We started from a nanobody of 115 residues, modelled against a sulfurtransferase from Gammaproteobacteria. It sat with all three CDRs on a patch of helices and neighbouring loops.

The target sequence: MLLPDHRRIAVDQDGFLLSLTDWNAEVAAAIARADSIELTSAHWEIITLVQDFYQQTGLSPATRALVKLVAQQAGPDKGKSIYLMKLFGGKPALSISRIAGLPRPANCF

The starting design: QLQLVESGGGLVQAGGSMRLSCAASRNMAGWYKGWHRQAPGKQRELVAKIIEDYETYADSVKGRFTISRDNTKNTVYLQMNSLKVEDTAVYYCAASESRFQFAYWGQGTQVTVSS

A model of the two together, with the target as the first chain:
Amino acid sequence: MLLPDHRRIAVDQDGFLLSLTDWNAEVAAAIARADSIELTSAHWEIITLVQDFYQQTGLSPATRALVKLVAQQAGPDKGKSIYLMKLFGGKPALSISRIAGLPRPANCF
Amino acid sequence: QLQLVESGGGLVQAGGSMRLSCAASRNMAGWYKGWHRQAPGKQRELVAKIIEDYETYADSVKGRFTISRDNTKNTVYLQMNSLKVEDTAVYYCAASESRFQFAYWGQGTQVTVSS
Repeated sequence: MLLPDHRRIAVDQDGFLLSLTDWNAEVAAAIARADSIELTSAHWEIITLVQDFYQQTGLSPATRALVKLVAQQAGPDKGKSIYLMKLFGGKPALSISRIAGLPRPANCF
Repeated sequence: QLQLVESGGGLVQAGGSMRLSCAASRNMAGWYKGWHRQAPGKQRELVAKIIEDYETYADSVKGRFTISRDNTKNTVYLQMNSLKVEDTAVYYCAASESRFQFAYWGQGTQVTVSS
């Protein structure tokens, strides 16, 4: 993946970082733009929550855990699939983990 | 490979204001940047962090402190208003390109709030 400053970042065929330490906000924005997502403060609120959750647990949250996490930390109005899909598209758990520079969520909830 | 130097600390009366600055030796655009503090006998705690324009605050400082940055000056700021004696601590600037843990730390600046 080529960044605007011409740095190359290694990603797999699904756009996930091969090295998680390559992540920064410019990398996140580039990953999001590949899915036609422009990151706003609303996106960063969710990205930050998921990154903090991963730091504490070692897990990228799958859909049910993601909705619960967002409801608890950002409020019940935001802890809804329809809110997250509005921001991140039809597979929000997958897209959020990719943009946040985290591993793929497990299929288990 | 990154050096952080805090400035702006000192003595201030309760109810007063103070602005801390953190100068970086190189560009931190796209990085997490933050301020931590350590009061005597306590563990170091996060005060504020920023990524792009998104700001996060400890509950104890919400509404009183504001983190900001100026990427053209490689500088991070902490504006502290309505200071309380409980805010007395050494304040540390921190930064990380990685999202997991702050990798770079300043040496700290003392803030003392007198009654």

Every structure and outcome here was computed, so better and worse refer to predictions and never to measured affinities. Residues are numbered sequentially along each chain, without an antibody numbering scheme.

In the binder's CDR1, Gly30 made a backbone-to-backbone hydrogen bond with target Ala25, while Tyr32 lay against target Trp23 and Gln51 and hydrogen-bonded to Thr48 and Gln51. In CDR2, Lys49 formed a salt bridge with target Asp52, and binder Ile51, Glu52 and Tyr54 gathered around target Trp44. In CDR3, Glu97 met target Asn24, Arg99 reached the target backbone at Leu20, Ala100 and Gly101, and Phe100 rested on target Leu102 and the target's own Tyr54.

The first mutant, bearing p.Ile51Met, was predicted to engage the target less tightly than the starting design did. The branched isoleucine had rested on target Ala25 and Trp44, whereas the longer methionine kept Trp44 and traded Ala25 for Trp23. Binder Gly30 and Glu52 also lost their hold on Ala25, which suggests that this edge of the interface had shifted.

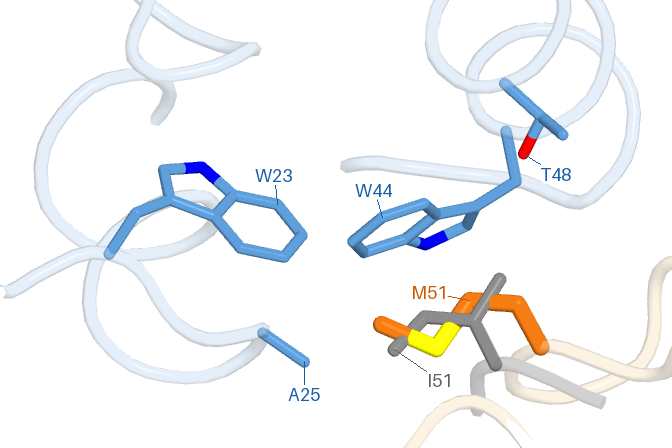
The p.Ile51Met edit beside target Trp23, Ala25 and Trp44, with the old side chain gray, the new one orange and the target residues blue. The close-ups each come from a single predicted structure, whose polar contacts are dashed; the text counts only contacts that most of the models share.

In the model, p.Ile51Val/p.Tyr54His appeared to leave the binder worse at binding the target. Valine, shorter by a carbon, still reached target Trp44 but no longer Ala25. Histidine preserved the tyrosine's contacts with target Trp44, Glu45 and Thr48 and added a hydrogen bond to Thr48, while binder Arg99 slipped off target Leu102. Smaller side chains may have covered the surface less well, but neither edit was tested alone.

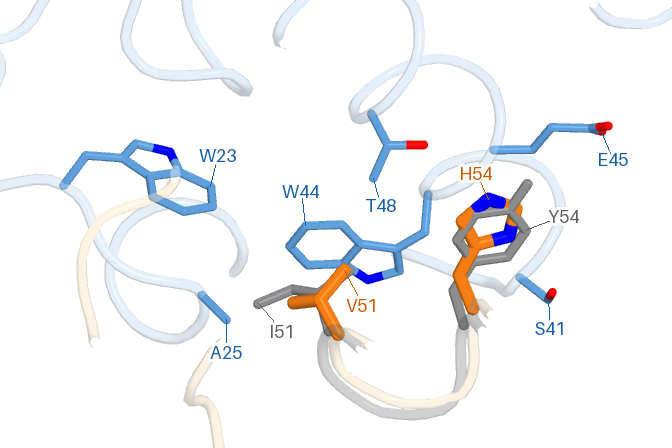
The p.Ile51Val/p.Tyr54His edits with target Ala25, Trp44, Glu45 and Thr48.

Per the model, p.Tyr32Ile in CDR1 probably lowered affinity for the target. Isoleucine has neither the ring nor the hydroxyl of tyrosine, and it only grazed target Trp23, with no hydrogen bonds to Thr48 or Gln51. The salt bridge from binder Lys49 to target Asp52 disappeared too, so the effect seemed to spread beyond the edited loop.

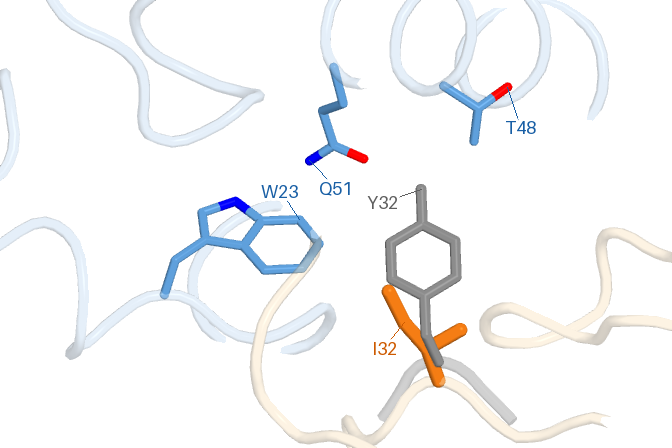
The p.Tyr32Ile edit with target Trp23, Thr48 and Gln51.

The binder bearing p.Glu97Tyr was expected to engage the target about as tightly as the best design so far, still the starting one. This CDR3 glutamate had leaned on target Asn24 and hydrogen-bonded to it, while tyrosine merely brushed target Thr21 and Trp23. The Asn24 contact therefore seemed dispensable here. The edit was not kept.

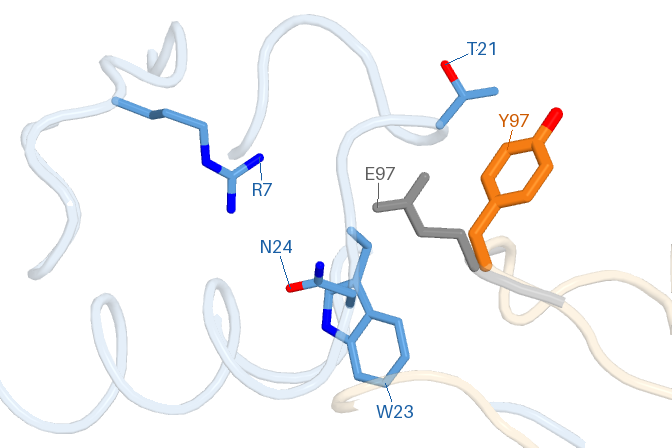
The p.Glu97Tyr edit near target Thr21, Trp23 and Asn24.

Back in CDR2, p.Ile51Trp appeared to leave the modelled binder far worse at binding. The mutant could not be placed reliably on the target, so there were no new contacts to read. A plausible inference is that the indole was too bulky for the space isoleucine had occupied against target Ala25 and Trp44.

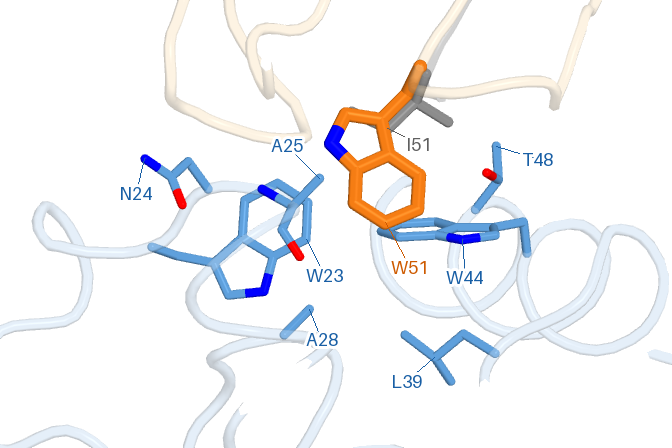
The p.Ile51Trp mutant laid onto the earlier design's pose, with target Trp23, Ala25 and Trp44.

The pair p.Glu52Arg/p.Glu97Arg probably lowered affinity, according to the model. Binder Arg52 lay against target Ala25 and Trp44 just as the glutamate had, while Arg97 gave up the hydrogen bond to target Asn24 and only skimmed that residue and Trp23. Since losing this bond had been tolerated before, the contacts explained little. The double charge reversal may have mattered, but we could not separate the edits.

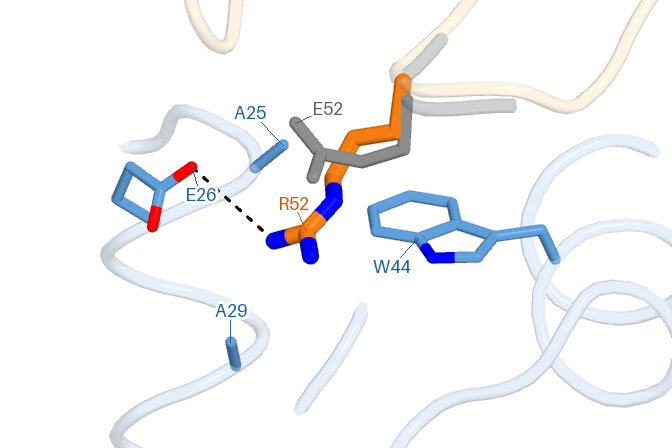
The p.Glu52Arg edit with target Ala25, Glu26, Ala29 and Trp44.

With p.Glu52Pro, the binder was predicted to hold the target less tightly than the best design so far. Proline kept the contact with target Ala25 but lost Trp44, while binder Ile51 picked up target Trp23. Proline's short reach, or its constraint on the CDR2 backbone, could account for the decline.

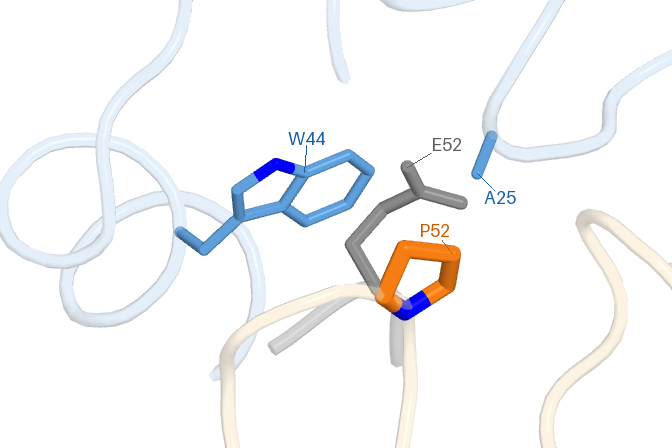
The p.Glu52Pro edit beside target Ala25 and Trp44.

In the model, p.Gly30Ala/p.Tyr54Asp seemed to make the binder far worse at binding, and no dependable arrangement of the complex emerged. Alanine added a methyl group where the binder's backbone had bonded to target Ala25. Aspartate removed the ring that had covered target Trp44, Glu45 and Thr48, and would have put a negative charge near Glu45. Either edit, or both, could have been responsible.

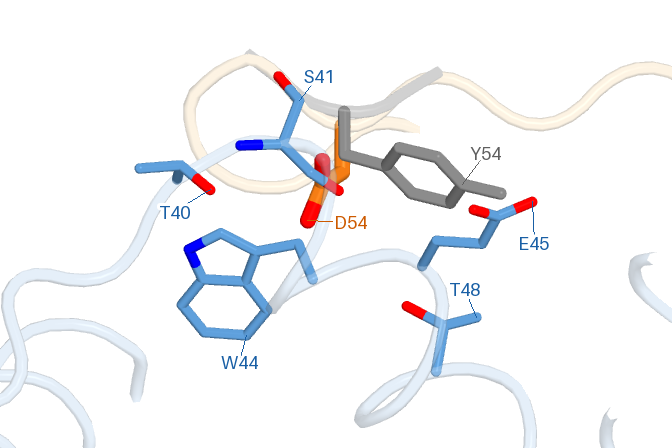
The p.Tyr54Asp edit, with the mutant laid onto the earlier design's pose, near target Trp44, Glu45 and Thr48.

Per the model, p.Tyr32Leu probably lowered affinity sharply. Where this mutant sat was uncertain. Leucine is hydrophobic, but it cannot offer target Trp23 an aromatic face or reach Thr48 and Gln51 with a hydroxyl, so hydrophobicity alone seemed insufficient at this position.

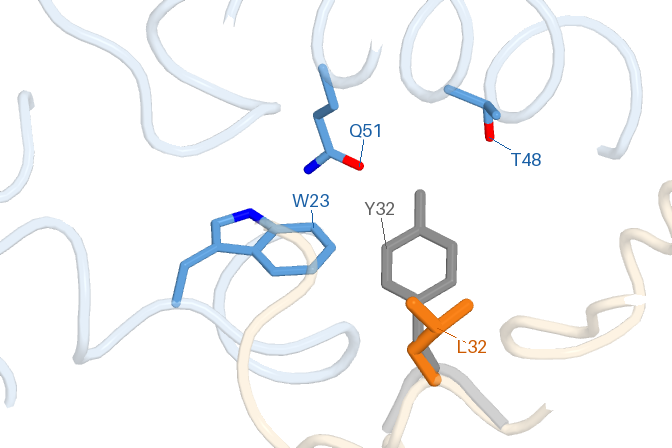
The p.Tyr32Leu edit with target Trp23, Thr48 and Gln51.

The binder bearing p.Tyr32Ala/p.Arg99Thr was computed to engage the target far less tightly than the best design so far, and it had no trustworthy placement. Alanine removed the CDR1 ring and hydroxyl. Threonine was presumably too short to replace the arginine, which had stretched along target Trp23, Gln51 and Leu102 and donated hydrogen bonds to the target backbone. The share of each edit remained unknown.

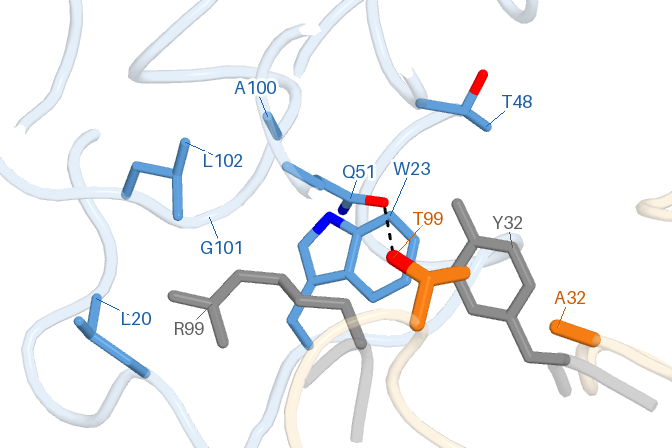
The p.Tyr32Ala/p.Arg99Thr edits with target Leu20, Trp23, Gln51, Gly101 and Leu102.

In the model, p.Phe100Ile appeared to leave the binder better at binding the target. The phenylalanine had rested on target Tyr54 and Leu102, with its backbone bonded to Gln55, whereas isoleucine only grazed Gln55. Binder Tyr54 also left target Thr48, and binder Arg99 lost its bond to the backbone of target Ala100. These losses did not explain the improvement. The mutant became the best design so far, and the edit was carried forward.

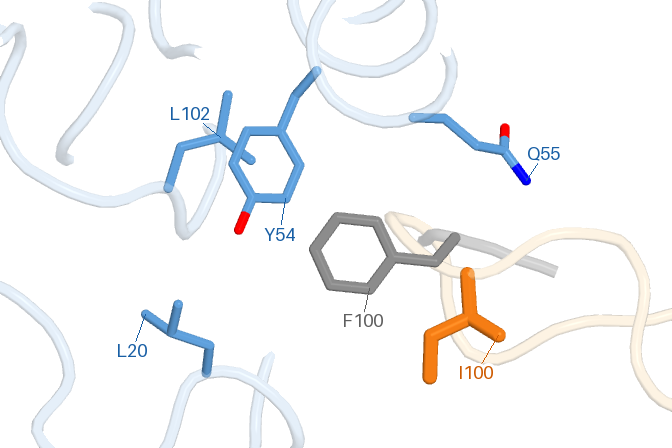
The p.Phe100Ile edit with target Tyr54, Gln55 and Leu102.

On that background, p.Tyr54Val probably caused a large drop in modelled affinity. The binder's tyrosine had been lying across target Ser41, Trp44 and Glu45, and with valine the complex could not be modelled with confidence. A small branched side chain was likely unable to span that stretch of helix.

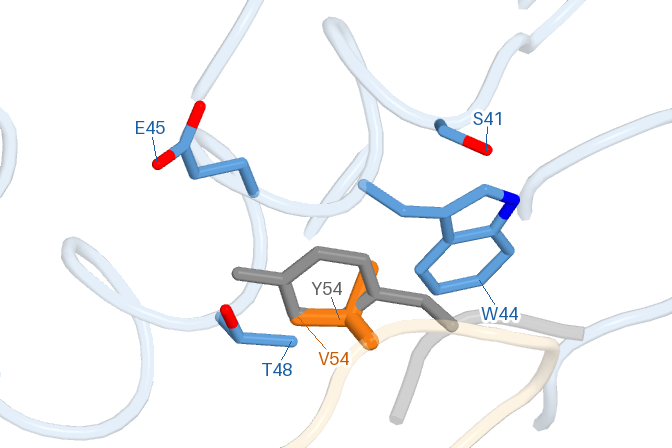
The p.Tyr54Val edit with target Ser41, Trp44 and Glu45.

The binder bearing p.Tyr54Pro was predicted to engage the target far less tightly than the best design so far. Its position on the target was also unresolved. Proline may have distorted CDR2, but the simpler reading, shared with valine, is that target Trp44 and its neighbours had lost their aromatic partner.

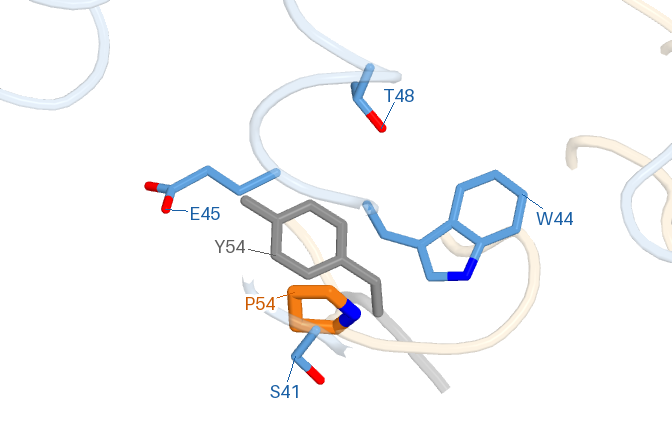
The p.Tyr54Pro mutant laid onto the earlier design's pose, with target Ser41, Trp44 and Glu45.

In the model, p.Ile100Ser appeared to leave the binder no better or worse at binding. Serine, like isoleucine, made only glancing contact with target Gln55. That a small polar residue could stand in for a hydrophobic one suggested that this side chain contributed little in this arrangement. Isoleucine stayed.

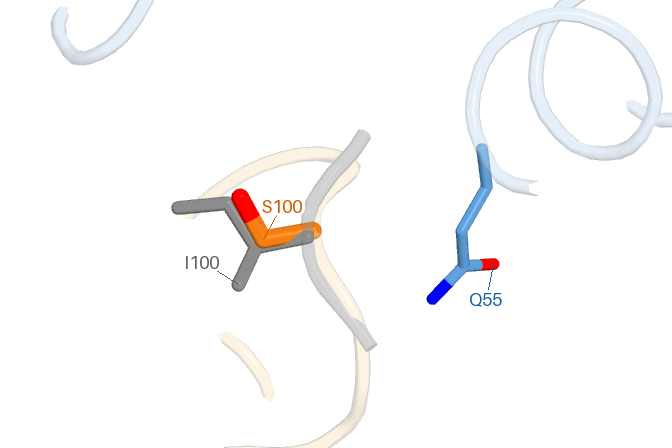
The p.Ile100Ser edit beside target Gln55.

According to the model, p.Tyr32Asn probably reduced affinity greatly, and it left no reliable picture of the complex. Asparagine can form hydrogen bonds, but it was likely too short to reach target Thr48 and Gln51 while also covering Trp23, as tyrosine had. Polarity alone seemed no more sufficient here than hydrophobicity.

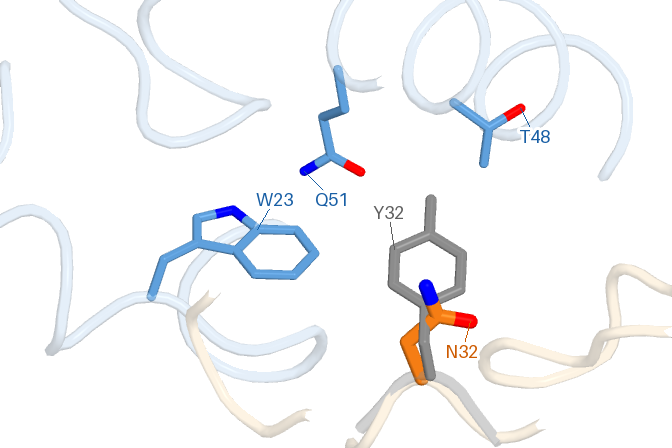
The p.Tyr32Asn edit with target Trp23, Thr48 and Gln51.

The binder bearing p.Arg99Tyr was predicted to engage the target more tightly than the best design so far. Tyrosine gave up target Leu20 but kept the arginine's contacts with Trp23, Gln51, Gly101 and Leu102, including the hydrogen bond to the Gly101 backbone. It also reached target Tyr54 and Gln55, bonding to the latter through its own backbone. A rigid ring with a polar tip may have fitted this partly aromatic surface better than a flexible, charged chain.

The rest of the interface adjusted as well. Binder Glu97 regained target Asn24, binder Tyr54 traded target Ser41 for Thr48, and binder Gly30 and Ile51 eased away from target Ala25. The edit was carried forward alongside Ile100.

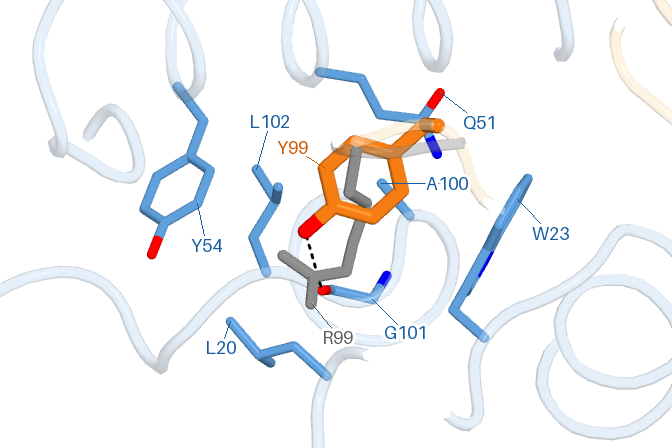
The p.Arg99Tyr edit with target Trp23, Gln51, Tyr54, Gly101 and Leu102.

In the model, p.Gly30Arg/p.Ile100Phe appeared to leave the binder better at binding than the best design so far. Glycine had been just brushing target Ala25, whereas arginine lay against target Glu26, a plausible match of charges although no salt bridge was seen. Position 100 lost its backbone hydrogen bond to target Gln55, and the restored phenylalanine settled on target Leu20 and Thr21, different partners from those it had at the start. Binder Glu97 kept only its hydrogen bond to target Asn24. Either new side chain may have helped, and both were kept.

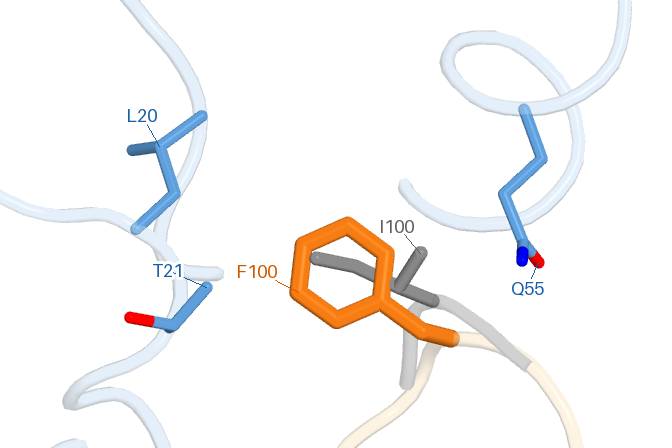
The p.Ile100Phe edit with target Leu20, Thr21 and Gln55.

That mutant was the best of the series, with a confidently modelled interface and far better predicted binding than the starting design. Because position 100 had returned to phenylalanine, its net change was p.Gly30Arg/p.Arg99Tyr.

The final sequence: QLQLVESGGGLVQAGGSMRLSCAASRNMARWYKGWHRQAPGKQRELVAKIIEDYETYADSVKGRFTISRDNTKNTVYLQMNSLKVEDTAVYYCAASESYFQFAYWGQGTQVTVSS

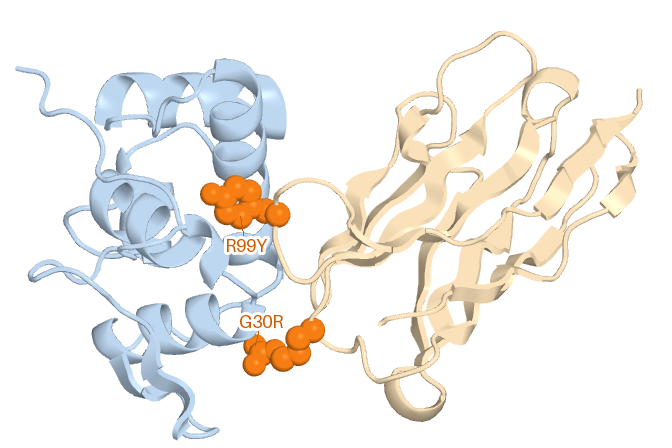
The whole final complex, with the target pale blue, the binder pale orange and the side chains changed by p.Gly30Arg/p.Arg99Tyr as orange spheres.

So what did this target want from a binder? Above all, the predictions favored a tyrosine in each CDR. Binder Tyr32 covered target Trp23 and hydrogen-bonded to Gln51, binder Tyr54 lay along the helix at target Trp44, Glu45 and Thr48, and binder Tyr99 spanned from target Trp23 and Gln51 to the Gly101 loop. Around these, they favored a medium-sized, branched isoleucine at position 51 and glutamate at 52, both against target Trp44. Binder Lys49 paired with target Asp52, though no edit tested its importance.

Arginine at binder position 30 and phenylalanine at 100 were favored as a pair once Tyr99 was present. With Arg99, isoleucine or serine had served better at 100, so that choice may depend on its neighbours, and position 97 tolerated tyrosine. The predictions argued against aliphatic or short polar residues at 32, valine or proline at 54, longer or bulkier side chains at 51, proline at 52, and arginines at 52 and 97 together.